# Side-chain substitutions in a nanobody against TonB

The target was the energy transducer TonB from *Cellvibrio fontiphilus*, possibly a single domain of it. The site combined a proline-rich loop, an adjoining helix bearing arginine and aliphatic side chains, and a nearby strand.

Target sequence: MKKSTMALTLLLAGCSSTPTTQKIPHYHPTPSIIQSSESPIYWLSDVVVPPDYPRAALINGVEGCAKIGFTIAPDGTTADPFVMQSFPEGIFDKVSIETALKLTFKPSDTNTNRVAVISSNIFTYGQSNRSFESLSAKCK

Starting nanobody (VHH): DVQLVESGGGLVQPGGSLRLSCAASESNFSLYTMAWYRQGPGEQRELVAVIFSDDGTDYADSVKGRFTISRDNAKNMVYLLMSNLRPEDTAVYYCNRPNGGPWGQGTQVTVSS

All structures and binding outcomes were computed, and none was measured. Residues are numbered sequentially along each chain, without an antibody numbering scheme. Each mutant was compared with the parent sequence, meaning the best design up to that point.

## CDR1 and CDR3 beside the target loop

Substituting L to Y at position 31 in CDR1 was predicted to boost binding. The leucine had only grazed target D52, whereas the tyrosine lay against it, probably because its ring offered more surface. Binder Y32 gained a hydrogen bond to the target P50 backbone and binder F52 reached target I59, although binder V50 lost target L58. Y31 was carried forward.

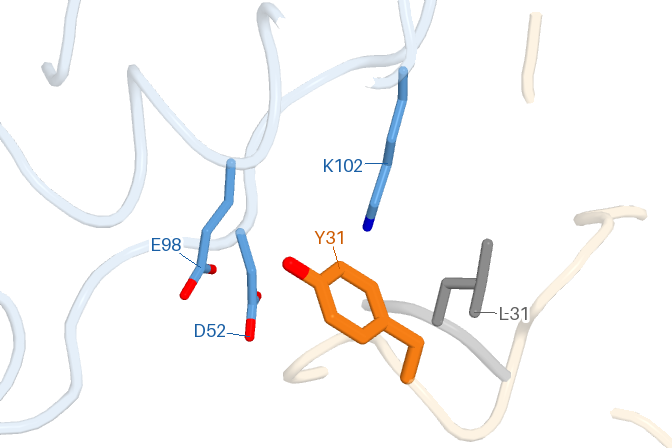
L to Y at position 31 near target D52, E98 and K102, with the old side chain gray, the new one orange and target residues blue. The close-ups each come from a single predicted structure, whose polar contacts are dashed; only those that persist from model to model count as bonds in the text.

N to W at position 99 in CDR3 was predicted to diminish binding sharply. The asparagine had touched target Y53, Y125 and F132 and hydrogen-bonded to the backbone of target T124 and G126. The mutant could not be docked reliably, suggesting that the bulky indole did not fit in this parent.

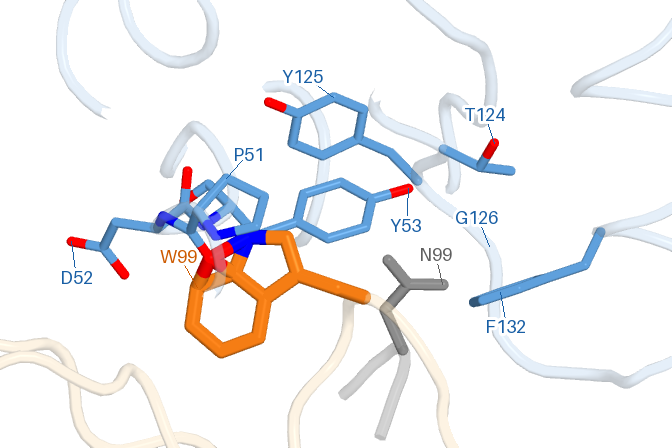
N to W at position 99 beside target Y53, T124, Y125 and G126.

## CDR2 and the neighboring loops

A mutant combining F to P at position 52, D to S at 54, D to T at 58 and N to I at 99 was predicted to be very harmful. It gave no dependable complex. It removed the binder's F52 ring from target R55 and I59, its D54 salt bridge to R55 and its N99 amide, and any of these losses could have mattered.

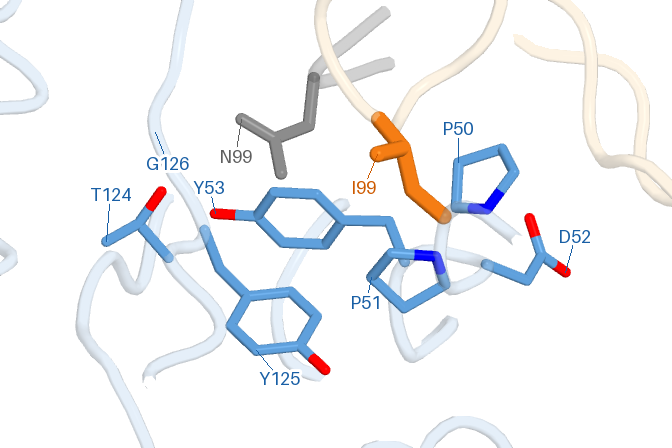
N to I at position 99, overlaid on the parent's pose, near target Y53, T124 and Y125.

Pairing Y to D at position 59 with N to W at 99 was also predicted to diminish binding greatly. Binder Y59 had made no persistent target contact, and replacing it did not rescue the tryptophan: the placement remained uncertain.

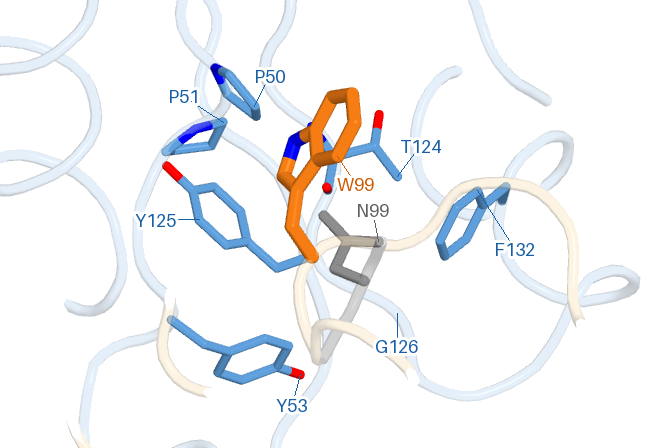
N to W at position 99 near target Y53, Y125 and F132.

Together, S to G at position 30, Y to S at 31, P to F at 98 and N to S at 99 were predicted to do severe harm. No credible pose emerged. Binder S30 had no stable contact to lose, but the serines shortened side chains that reached target D52 and the strand. Phenylalanine also replaced a compact proline nestled against target Y53 and L58.

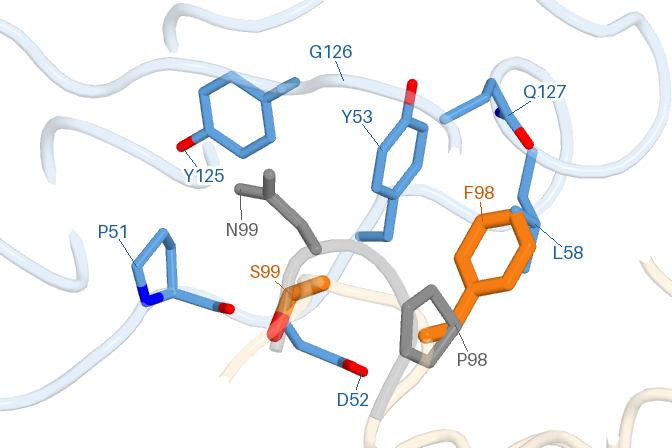
N to S at position 99 and P to F at 98, overlaid on the parent's pose, near target Y53, L58 and Y125.

The combination of F to Y at position 52, D to S at 54, D to G at 58 and P to Y at 98 was predicted to diminish binding markedly. The mutant had no reliable orientation. Removing two carboxylates near target R55, or crowding target Y53 and L58, might have been responsible.

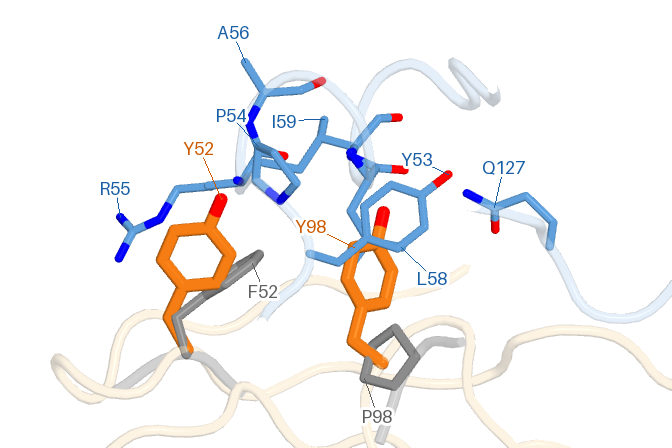
F to Y at position 52 and P to Y at 98, overlaid on the parent's pose, near target Y53, R55 and L58.

F to D at position 52, together with Y to D at 59, was predicted to boost binding strongly. The phenylalanine had rested against target R55 and I59. Its replacement kept the R55 contact and added a salt bridge, while binder D54 lost its own. Binder D59 merely brushed target I59, so charge pairing at position 52 was the likelier cause, though it was not tested alone.

Elsewhere, binder T33 gained a hydrogen bond to the target Y53 backbone, and framework L47 met target L58 and I59. Binder Y31 lost contact with target D52, as did binder N99 with target Y125. Both substitutions entered the parent sequence.

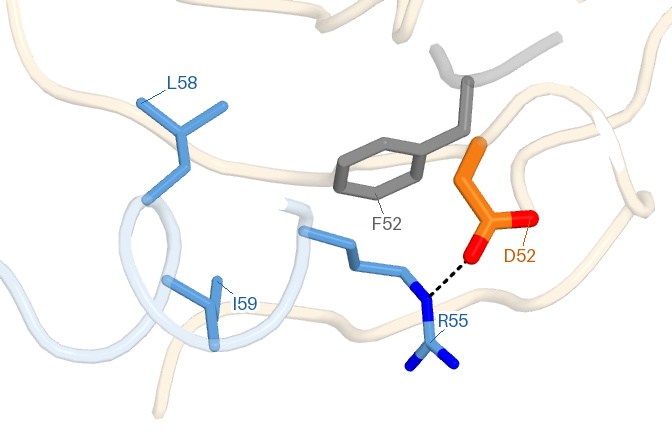
F to D at position 52 beside target R55, L58 and I59.

A mutant with D to G at position 55, G to L at 56, D to Y at 59 and N to W at 99 was predicted to be helpful. Binder L56 leaned against target R55, replacing the glycine's backbone hydrogen bond, and binder T57 lost its backbone bond to the same arginine. Position 55 made no lasting contact before or after, and the restored Y59 only skimmed target I59.

Binder W99 kept the asparagine's contact with target Y53 and its hydrogen bond to the T124 backbone. It gave up the bond to G126 but spread across target Y125, G126 and L135. Binder Y31 regained target D52 and hydrogen-bonded to target E98. The altered CDR2 may have let the nanobody accommodate the indole, but no single substitution could be credited. This mutant became the parent sequence.

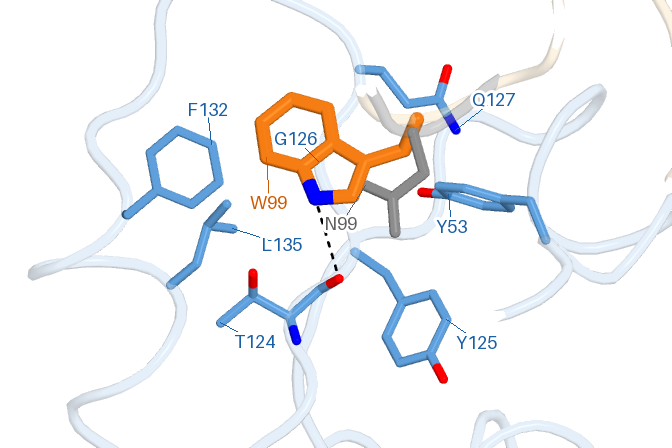
N to W at position 99 among target Y53, T124, Y125, G126 and L135.

## The binding face around target D52, R55 and L58

Substituting Y to E at position 32, D to S at 52, L to F at 56 and Y to L at 59 was predicted to be highly harmful. The complex could not be modelled with confidence. Binder Y32 had covered target P50, P51 and D52, and a glutamate there might be repelled by that aspartate. Serine at 52 also could not form the salt bridge to target R55.

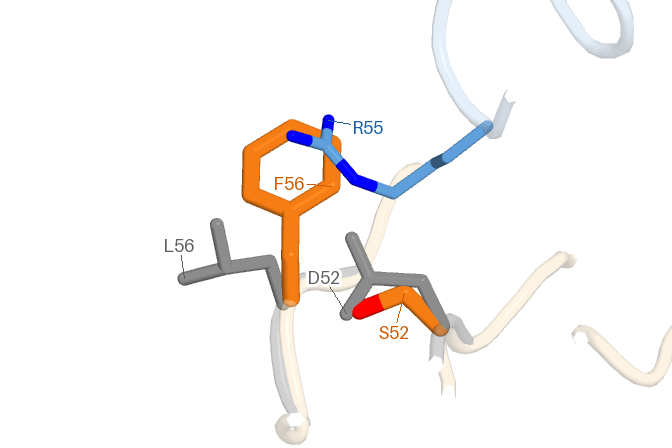
L to F at position 56 and D to S at 52, overlaid on the parent's pose, beside target R55.

Binding was predicted to diminish steeply with Y to F at position 31, A to V at 35, L to K at 56 and P to N at 98. No trustworthy pose was found. Possible causes included losing the hydroxyl that bonded to target E98, placing a positive charge beside target R55, and removing the proline from target Y53 and L58. Binder A35 had been only marginally in contact with L58.

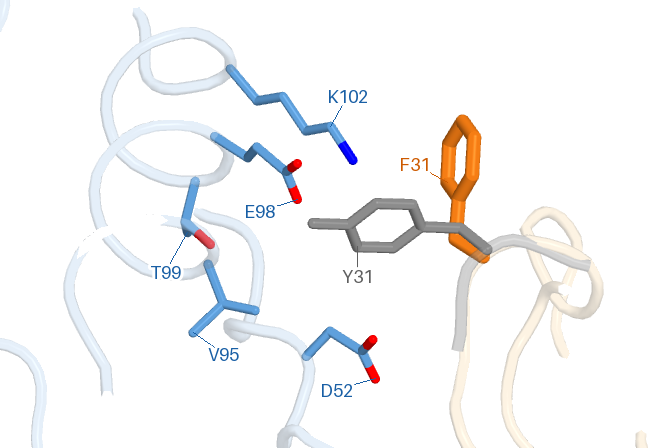
Y to F at position 31, overlaid on the parent's pose, near target D52, E98 and K102.

V to Y at position 50 alone was predicted to be very harmful. The valine had fitted against target R55 and L58. The mutant did not dock convincingly, probably because the ring was too large for that space.

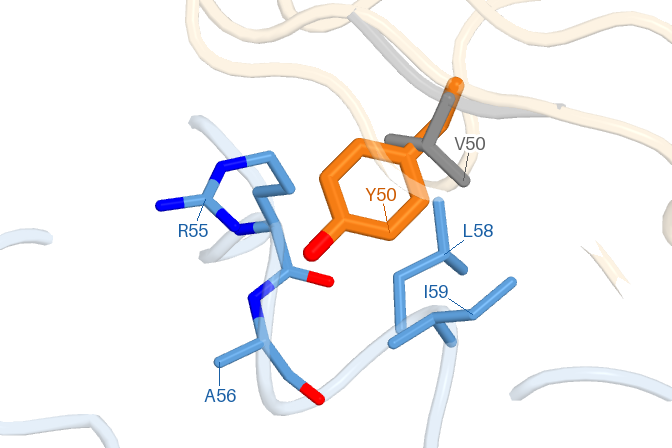
V to Y at position 50, overlaid on the parent's pose, near target R55 and L58.

Y to F at position 31 with W to F at 99 was predicted to diminish binding. Binder F31 touched target K102 in place of D52 and E98. Binder F99 lay against target P51, Y53, T124 and Y125, but lost G126, L135 and the hydrogen bond to T124. Both rings thus still made contact, which suggested that the missing polar groups or the reduced reach mattered.

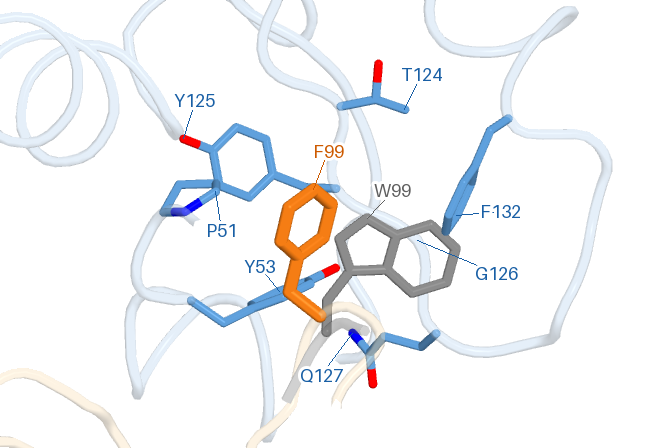
W to F at position 99 near target P51, Y53, T124 and Y125.

Combining T to S at position 33, V to I at 50, L to I at 56 and D to W at 58 was predicted to diminish binding drastically. The binding mode was unresolved. In this parent, binder D58 touched target I59 and formed a salt bridge with target R55, which tryptophan could not do. The three conservative substitutions might also have disturbed the fit.

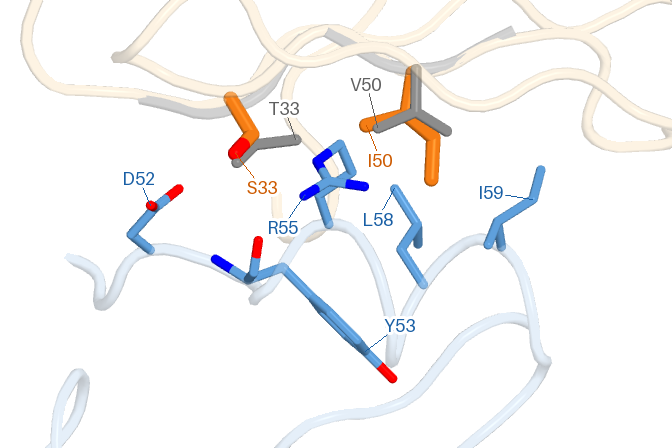
T to S at position 33 and V to I at 50, overlaid on the parent's pose, near target D52, R55 and L58.

T to K at position 33 was predicted to be severely harmful. The threonine had hydrogen-bonded to target D52 through both backbone and side chain, and to the target Y53 backbone. No reliable complex formed, so a short hydroxyl-bearing side chain appeared to suit this spot better than a long cation, despite the nearby acid.

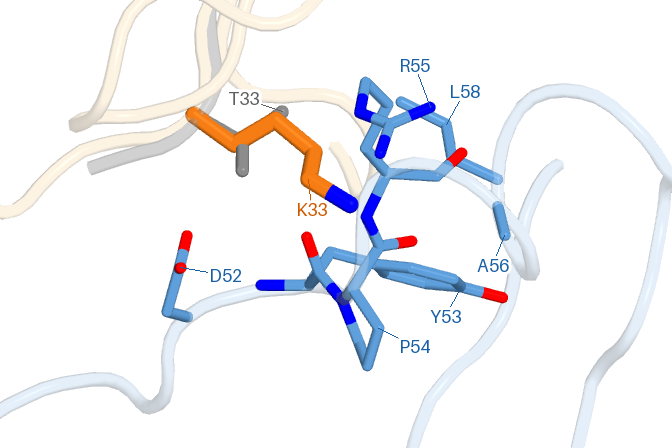
T to K at position 33, overlaid on the parent's pose, near target D52, Y53 and R55.

## Contacts with target P50 and R55

For R to N at position 97 in CDR3, binding was predicted to diminish greatly. The arginine had rested on target P50, and the mutant lacked a dependable pose. That contact alone did not readily explain so large an effect.

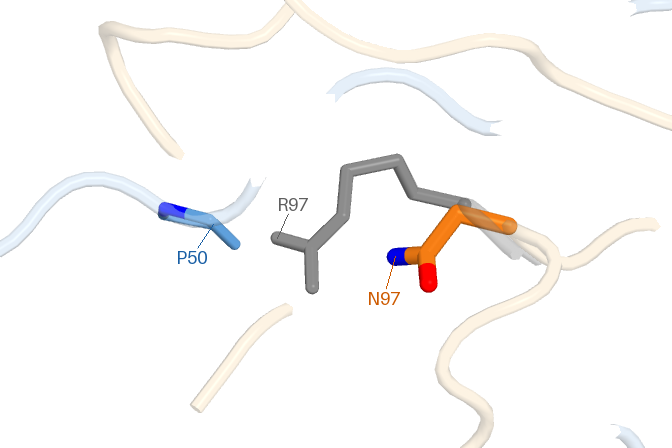
R to N at position 97 beside target P50.

D to E at position 52 was predicted to be very harmful. The glutamate retained the contact and salt bridge with target R55 and even added a hydrogen bond to its backbone, while binder Y31 lost its bond to target E98. The longer side chain may have shifted the nanobody, but the contacts did not fully account for the decline.

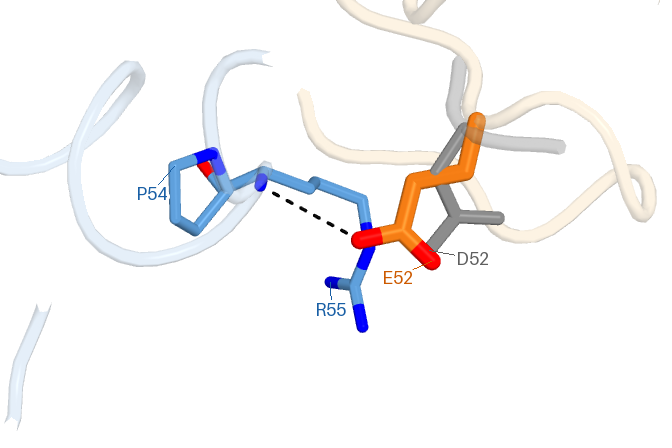
D to E at position 52 beside target P54 and R55.

Y to L at position 31 with D to T at 58 was predicted to diminish binding substantially, and no secure placement was obtained. The mutant gave up both the tyrosine's hydrogen bond to target E98 and the aspartate's salt bridge to target R55. Their separate effects were unknown.

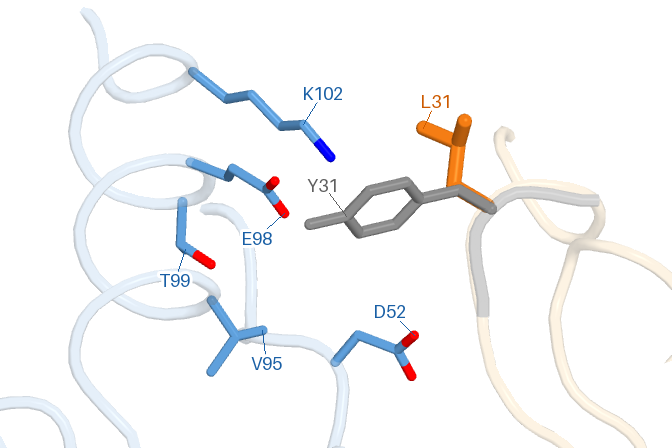
Y to L at position 31 near target D52, E98 and K102.

## What the predictions favor

The best design carried L to Y at position 31, F to D at 52, D to G at 55, G to L at 56 and N to W at 99. Its interface was modelled confidently, and it was predicted to bind far better than the starting nanobody.

Final sequence: DVQLVESGGGLVQPGGSLRLSCAASESNFSYYTMAWYRQGPGEQRELVAVIDSDGLTDYADSVKGRFTISRDNAKNMVYLLMSNLRPEDTAVYYCNRPWGGPWGQGTQVTVSS

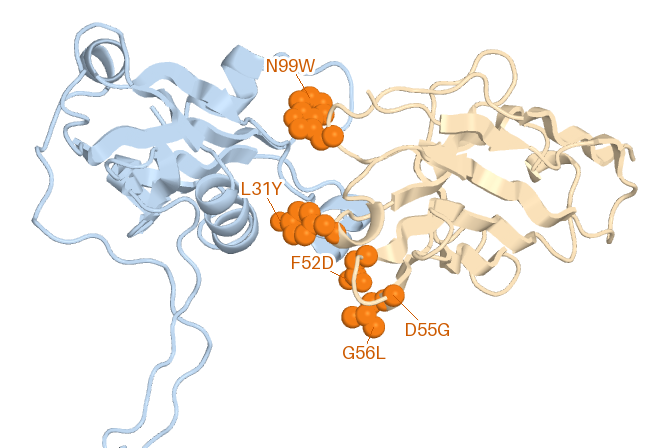
The final complex, with the target pale blue, the binder pale orange and side chains that differ from the start as orange spheres.

The predictions favored surrounding target R55 with short acidic side chains at binder positions 52 and 58, flanked by aliphatic V50 and L56. Binder L47 and P98 supplied further nonpolar contact with target L58. Along the target loop, the favored binder residues were Y32 and R97 against P50, the small hydrogen-bonding T33, and Y31, whose hydroxyl reached target E98. Binder W99 spanned target Y53, Y125 and L135, but was tolerated only alongside the remodelled CDR2.

The predictions argued against lysine at binder position 33, tyrosine at 50, glutamate at 52 and asparagine at 97, each harmful alone. Every mutant that replaced binder D58 or P98 also fared poorly, although these positions were never changed in isolation.